# A nanobody against a bacterial nucleotidyltransferase domain

A phenylalanine on a helix marked this site on the target, a bacterial polymerase beta nucleotidyltransferase domain-containing protein. The site also included three clustered aspartates and a second hydrophobic patch beside an arginine. All structures and binding changes here were predicted by computation, not observed.

Target: METLDLEDRYKEFIINSILKIIPNVEIYVYGSRVKGTAVKYSDVDIALKSGEEIPFDTVLKLKAFFSDSTFPYMVDIIDLNSISENFKNRIQKDLFKIY

Starting nanobody: QVQLVESGGGLVQAGGSLRLSCAASGLTFSKYSMAWFRRAPGKEREFVAAIIRSIDITYYADSVKGRFTISRDHAKNTVSLQMNSLRPEDTAVYYCAATRAVFSRHLIEDDYYDYWGQGTRVTVSA

Predicted structure:
Amino acid sequence: METLDLEDRYKEFIINSILKIIPNVEIYVYGSRVKGTAVKYSDVDIALKSGEEIPFDTVLKLKAFFSDSTFPYMVDIIDLNSISENFKNRIQKDLFKIY
Amino acid sequence: QVQLVESGGGLVQAGGSLRLSCAASGLTFSKYSMAWFRRAPGKEREFVAAIIRSIDITYYADSVKGRFTISRDHAKNTVSLQMNSLRPEDTAVYYCAATRAVFSRHLIEDDYYDYWGQGTRVTVSA
Repeated sequence: METLDLEDRYKEFIINSILKIIPNVEIYVYGSRVKGTAVKYSDVDIALKSGEEIPFDTVLKLKAFFSDSTFPYMVDIIDLNSISENFKNRIQKDLFKIY
Repeated sequence: QVQLVESGGGLVQAGGSLRLSCAASGLTFSKYSMAWFRRAPGKEREFVAAIIRSIDITYYADSVKGRFTISRDHAKNTVSLQMNSLRPEDTAVYYCAATRAVFSRHLIEDDYYDYWGQGTRVTVSA
């Protein structure tokens, strides 16, 4: 069973912040914090899934929010509706739903 | 059907310049980030440069930064790579690639890209 290497307070901050900008979205973590290979200050890799592709400007707004925040980790955001099939296949097993 | 066709490769002496072009068809150009990758003989394909959809922010591999410039022409649906101060280690087949994905630290990874050209060969002689 996969576990998430991320403190609950940081997980809740991510969820609440994203929902203020994109109210109807599924939120996943993937990458090192799901695979058990995270080190101190590893990025948080976030994947989003909405009913349709998320507008590019909305993704930029969200990235800027985390960049301007006091959140202690770099946050990388992708849209599952717009990534390549090969990349999706590579990460699919490691998607950990947080919302 | 999306097609990417590279051109502009050739033989050039070290210190010289070359301009690669990639013509894109079958896609809405402003919705795609474009990149150049290269594959030297006996090596893995590696990231060279990218230009991000709509906002045209650019990223470069450390090995080419300051020497190469990626640009694109939205009217002609082309992306170009201006290569200056060429070195023998720049010898490779250069590939154009495209993705609809948002920009991410994964832009340097070849499986992040949906579409690929057939490549154009660049040879830099000593």

Numbering is sequential along each chain, not an antibody scheme. Every edit was made in the binder, on the running best.

## CDR3 and the central strands

The first mutant was Arg100→His + Val102→Leu + Ser104→Thr. Arg100 had paired with target Glu53, Val102 had rested against target Phe56, Val59 and Ile78, and Ser104 had hydrogen-bonded to target Asp76. The predicted verdict was a large loss. No reliable pose emerged, though losing arginine's charge may have contributed.

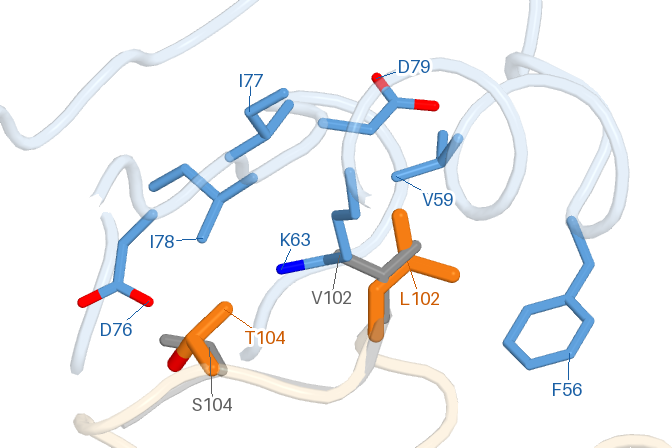
Val102→Leu and Ser104→Thr near target Phe56, Val59 and Asp76, with old side chains gray, new ones orange and target residues blue. Throughout, dashed lines are the polar contacts of just the one model drawn; the text goes by what most predictions agree on, which may be fewer bonds.

Asp114→Phe replaced a residue lying against target Ser84. In a word, the prediction was worse, and by far. The complex could not be confidently modelled; perhaps this polar edge did not accommodate a ring.

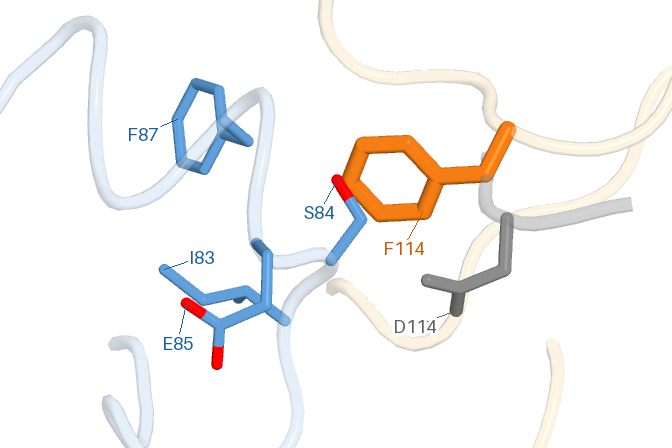
Asp114→Phe near target Ser84 and Glu85.

Ile55→Leu + Arg105→Lys + Tyr112→Trp changed the respective partners of target Phe56 and Leu60, the cluster of Asp43, Asp45 and Asp76, and Ile78 and Phe87. With these edits, binding was expected to be comparable, and they were not kept. Lysine preserved the salt bridges and tryptophan added target Ile83, but leucine only grazed Leu60 and some packing disappeared elsewhere. Gains and losses may have cancelled.

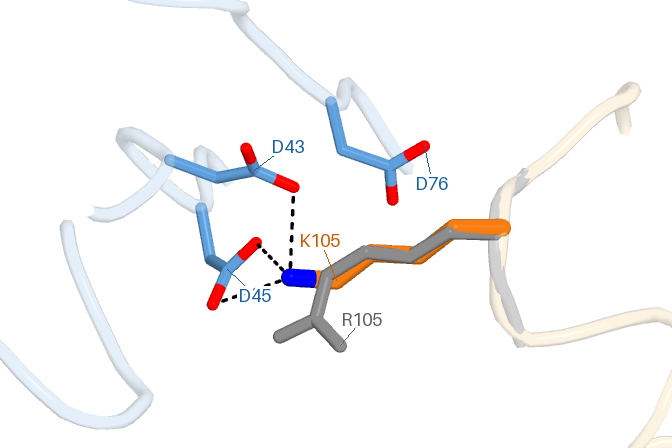
Arg105→Lys beside target Asp43, Asp45 and Asp76.

Arg53→Gly + Arg100→Phe + Phe103→Ala + Arg105→Phe replaced three arginines paired with target Glu53, Asp43 and Asp45, and a ring against target Lys63. This mutant was predicted to rank far below the running best. It had no dependable pose, plausibly because an acidic surface had lost three positive partners.

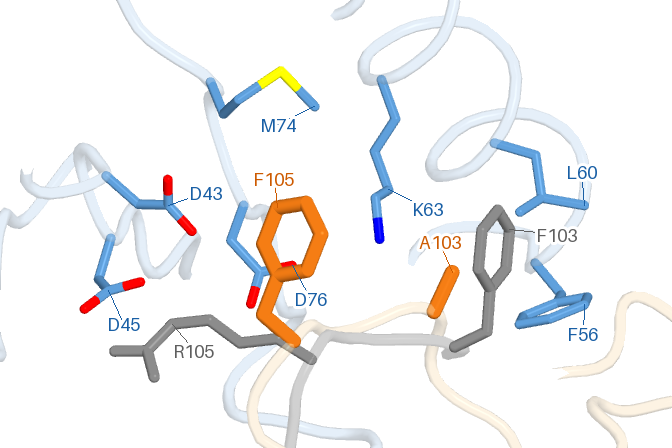
Arg105→Phe and Phe103→Ala near target Asp43, Asp45 and Lys63.

Arg100→Gln + Val102→Tyr + Arg105→Tyr + His106→Lys altered two of those arginines, the valine on target Val59 and the histidine on target Tyr30 and Phe87. The computed verdict was a heavy loss. Without a trustworthy pose, I could only suspect missing salt bridges or crowding.

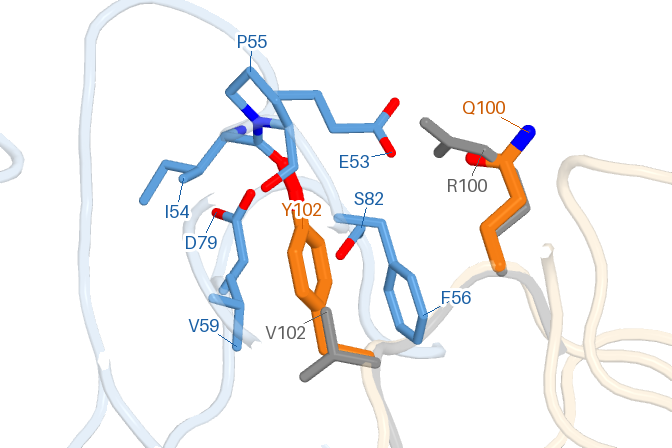
Val102→Tyr and Arg100→Gln near target Glu53, Phe56 and Val59.

Ala101→Val + Phe103→Leu + Ser104→Glu + Asp111→Glu changed residues hydrogen-bonded to target Ser82, Lys63, Asp76 and Ser84, respectively. I would sum up the prediction as much worse. Placement was uncertain, but a glutamate facing Asp76 could have been repelled.

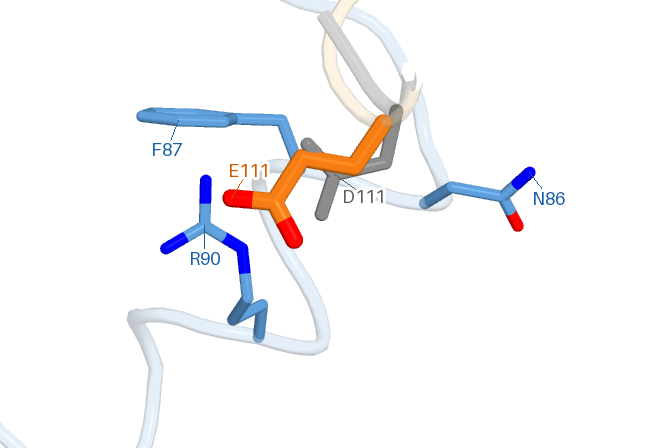
Asp111→Glu, laid onto the earlier design's pose, near target Asn86, Phe87 and Arg90.

Arg105→Lys, alone this time, revisited the salt bridges to target Asp43 and Asp45. Binding was predicted to be better, and this became the running best. Lysine kept both bridges and the backbone hydrogen bond to target Asp76. Its compact charged tip may have fitted the cluster better, though the unchanged contacts did not explain the gain.

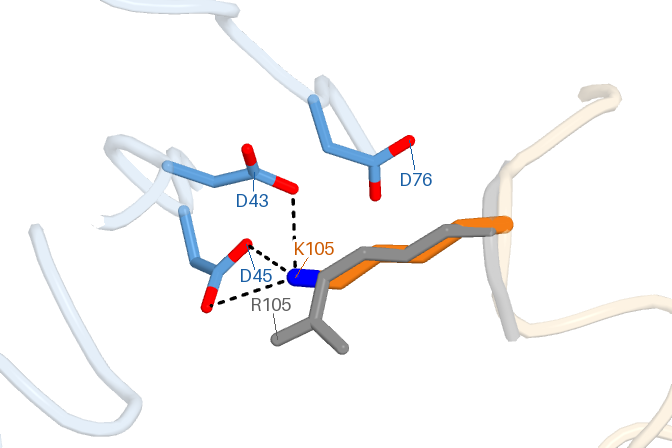
Arg105→Lys among target Asp43, Asp45 and Asp76.

## Around the target's Phe56 and Phe87

Arg53→Val + Phe103→Tyr + His106→Ala + Tyr112→Trp edited two residues touching target Phe56, then two touching target Phe87. The binder's predicted rank fell far below the running best. No convincing pose remained; removing the salt bridge to target Glu53 or the hydrogen bond to target Tyr30 may have mattered.

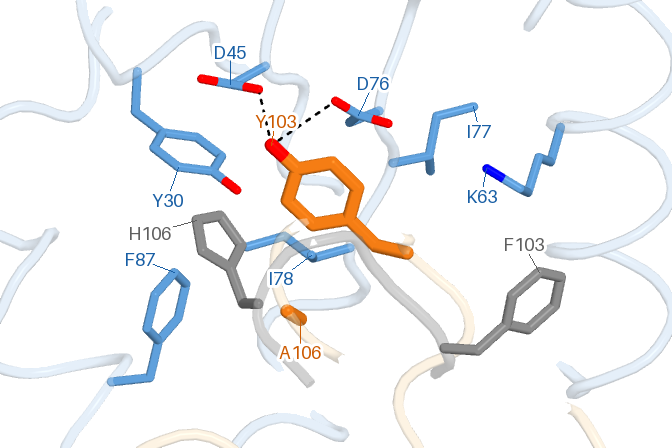
Phe103→Tyr and His106→Ala near target Tyr30, Lys63 and Phe87.

Asp111→Trp replaced a residue that paired with target Arg90 while its backbone bonded to target Ser84 and Phe87. The modelled verdict was a large loss. The pose was unresolved, probably because a bulky neutral ring could not replace a small acid there.

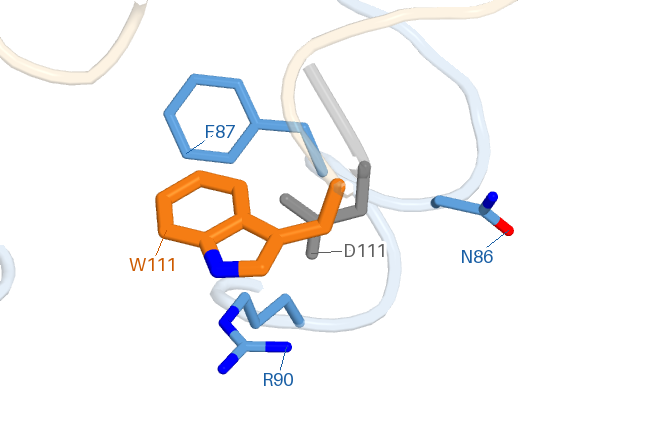
Asp111→Trp beside target Asn86, Phe87 and Arg90.

Ile52→Arg changed a CDR2 residue that only brushed target Phe56. In short, the prediction was far worse. Arginine barely reached target Leu60, while binder Arg53 lost its salt bridge and binder Ile55 left Phe56. A long, charged side chain apparently unsettled its neighbours.

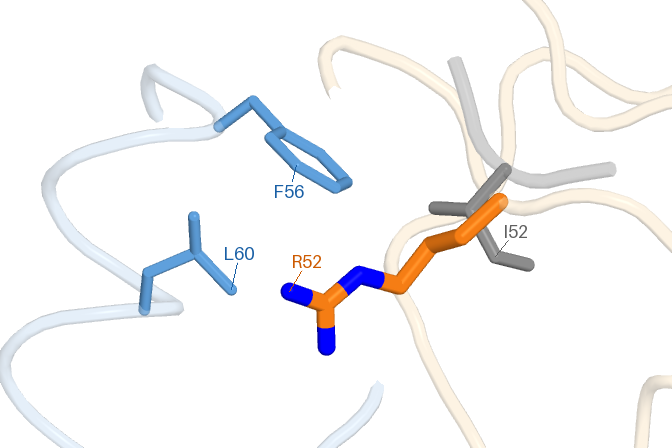
Ile52→Arg near target Phe56 and Leu60.

His106→Val exchanged the ring that hydrogen-bonded to target Tyr30 and leaned on target Phe87. With this edit, binding was expected to be much poorer. No firm pose was found, and valine presumably lacked both the reach and the polar atoms required.

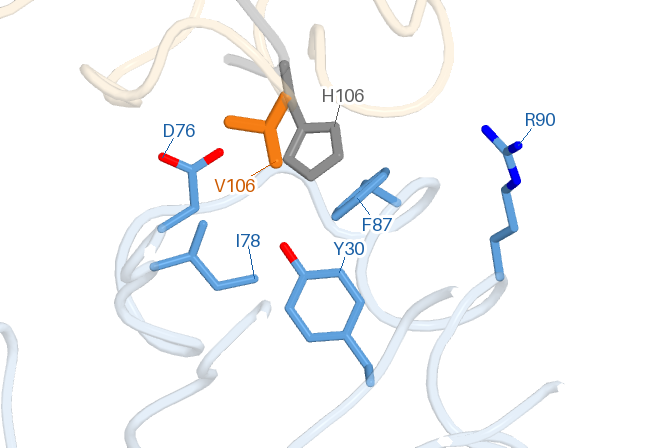
His106→Val near target Tyr30 and Phe87.

Ala101→Gly + Val102→Gly + Tyr112→Trp + Asp114→Ser came next. On the target, alanine had touched Ile83, valine Val59 and Ile78, tyrosine Ile78, Ile83 and Phe87, and aspartate Ser84. The mutant was predicted to rank above the running best, and replaced it. Tryptophan covered the same patch, binder Gly101 retained the backbone bond to target Ser82, and binder Asp111 gained target Asn86, while positions 102 and 114 made only glancing contact. A more flexible loop may have seated the larger ring, but no edit could be credited separately.

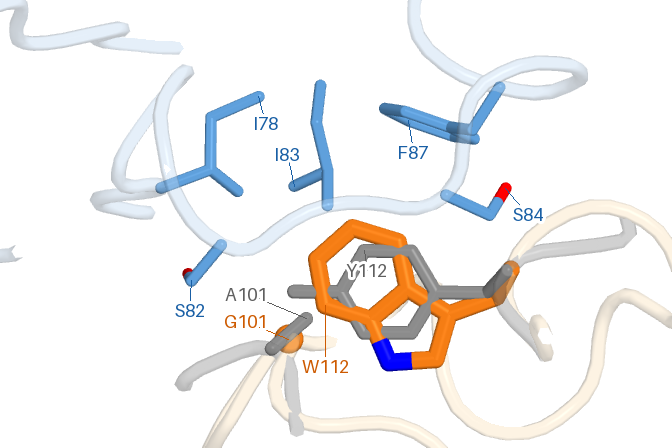
Tyr112→Trp and Ala101→Gly near target Ile78, Ser82, Ile83 and Phe87.

## The rim and the charged contacts

Phe29→Ser altered a CDR1 residue with no steady target contact. The predicted verdict was neutral, and the edit was set aside. Serine made no lasting contact either, which probably explained the indifference.

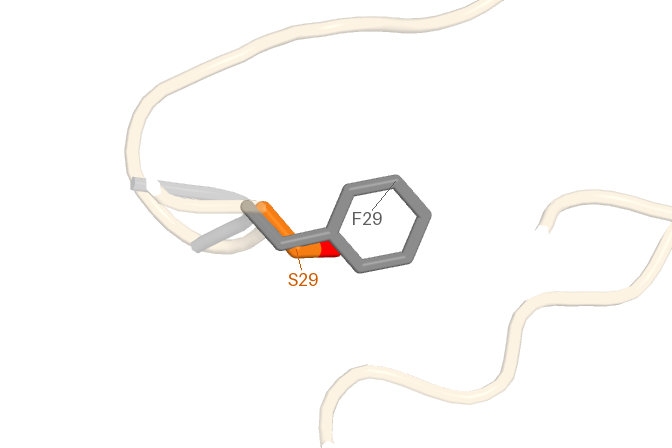
Phe29→Ser, with no target residue close enough to draw.

Ser54→Asp + Gly101→Glu + Glu109→Asp + Tyr113→Ser involved two residues skimming target Phe56 and Ser84, the glycine bonded to target Ser82, and the glutamate paired with target Arg90. Put briefly, the prediction was much worse. The pose was unreliable; added negative charge near an acidic surface was one plausible cause.

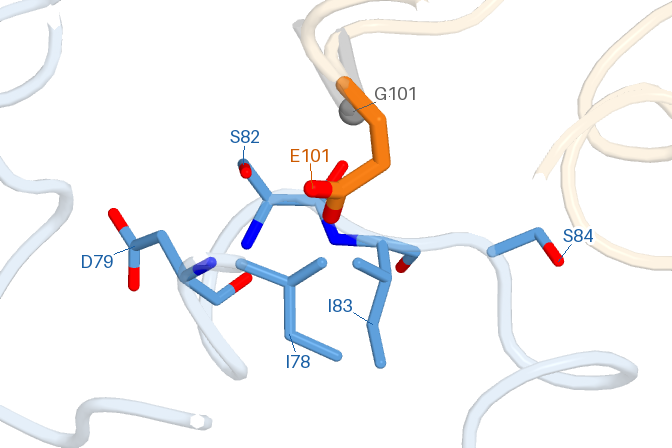
Gly101→Glu, laid onto the earlier design's pose, near target Asp79, Ser82 and Ile83.

Arg53→Phe + Phe103→Ile + Lys105→Leu changed the partners of target Glu53, Phe56, Lys63 and the aspartate cluster. With these edits, binding was predicted to be poorer. Isoleucine kept its predecessor's contacts, but phenylalanine made no steady ones, and leucine lay against the cluster without balancing its charge. The lost salt bridges were the likeliest cost.

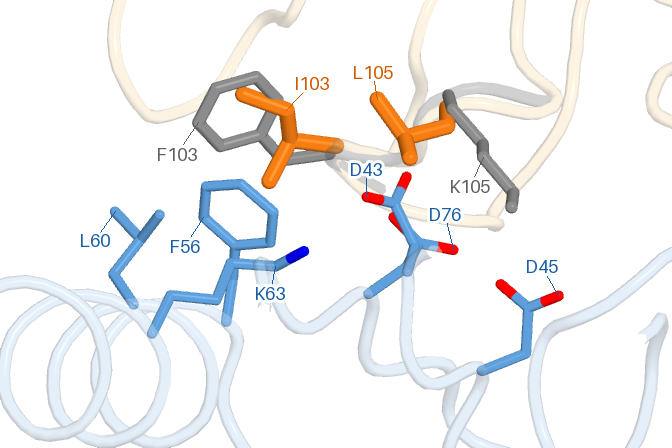
Phe103→Ile and Lys105→Leu near target Asp43, Phe56, Lys63 and Asp76.

Gly101→Ala + Ser104→Gly + Glu109→Asp + Trp112→Gln altered contacts with target Ser82, Asp76, Arg90 and the Phe87 patch, respectively. The computed rank was far below the running best. No credible pose emerged, though losing both a hydrogen-bonding hydroxyl and an aromatic cover could have been responsible.

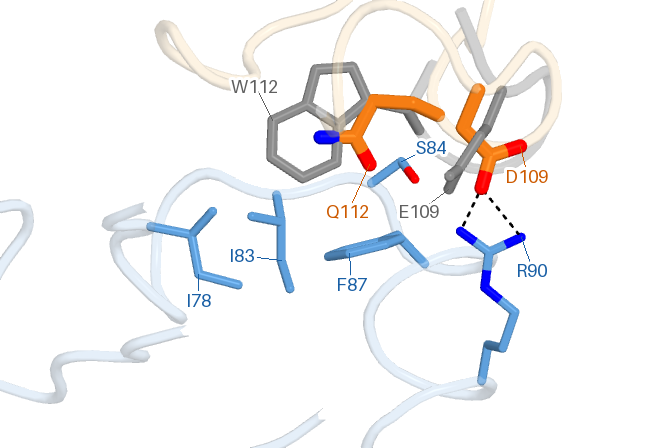
Trp112→Gln and Glu109→Asp near target Ile78, Phe87 and Arg90.

## The face over the target's Glu53 and Phe56

Phe29→Ser + Ser33→Asp + Phe103→Ile changed two CDR1 residues without steady contacts and the ring against target Phe56 and Lys63. The predicted verdict was a gain, and all three were carried forward. Isoleucine kept Phe56 and the backbone bond to Lys63. Binder Ile52 settled onto Phe56 and binder Arg100 gained a backbone bond to target Ser82, although packing against target Leu60 and Asn86 lapsed. The loops may have shifted together, but the responsible edit was not isolated.

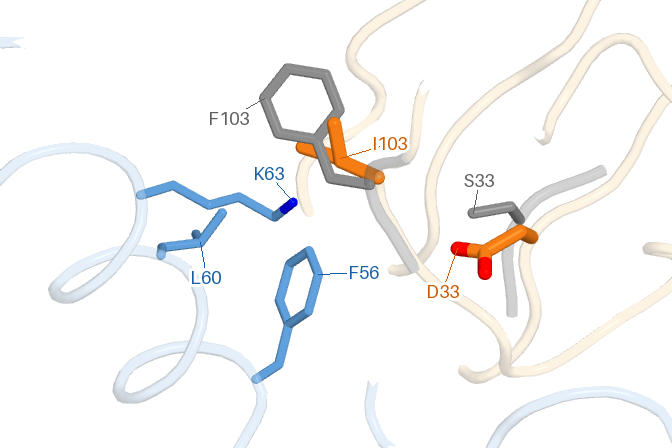
Phe103→Ile and Ser33→Asp with target Phe56, Leu60 and Lys63.

Ile52→Glu + Arg53→Lys + Arg100→Ser + Ser114→Thr replaced two residues on target Phe56, the arginine holding target Glu53 and Ser82, and a serine grazing target Ser84. My summary of the prediction was far worse. Lysine stayed on Phe56, but binder positions 52 and 55 left it, the Glu53 bridge vanished, and binder Gly101 switched from target Ser82 to Asp79. The interface seemed to have slipped.

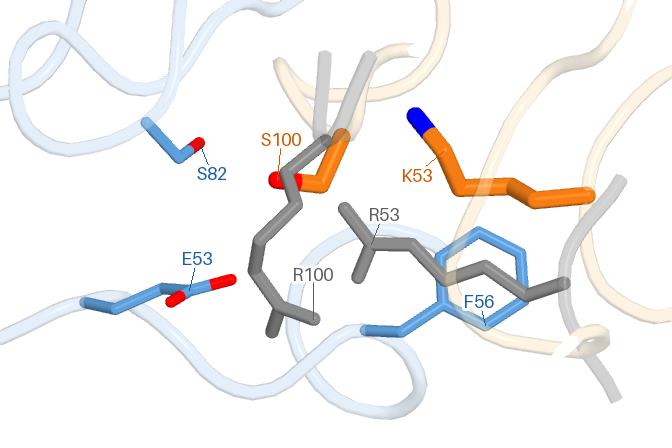
Arg100→Ser and Arg53→Lys near target Glu53, Phe56 and Ser82.

## The whole interface

The overall best carried Phe29→Ser + Ser33→Asp + Ala101→Gly + Val102→Gly + Phe103→Ile + Arg105→Lys + Tyr112→Trp + Asp114→Ser. It was predicted to bind far better than the start, with a confidently modelled interface.

Final nanobody: QVQLVESGGGLVQAGGSLRLSCAASGLTSSKYDMAWFRRAPGKEREFVAAIIRSIDITYYADSVKGRFTISRDHAKNTVSLQMNSLRPEDTAVYYCAATRGGISKHLIEDDWYSYWGQGTRVTVSA

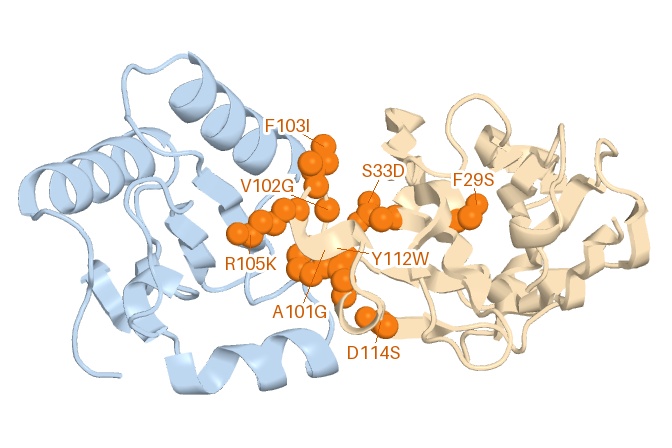
The final complex, with the target pale blue, the binder pale orange and side chains that differ from the start as orange spheres.

The predictions favored complementary charges: lysine at binder position 105 for the aspartate cluster, arginine at 100 for target Glu53, and acids at 109 and 111 for target Arg90. They also favored histidine at 106 for target Tyr30, serine at 104 for target Asp76, an aromatic at 112 over the Phe87 patch, small residues at 101 and 102, and isoleucines at 52, 55 and 103 around target Phe56.

Single edits supported the preferences at binder positions 52, 105, 106 and 111; the rest came from combined edits and modelled contacts. The predictions argued against stripping positive charge from CDR3, putting a charge at 52 or valine at 106, and placing bulky rings at 111 or 114.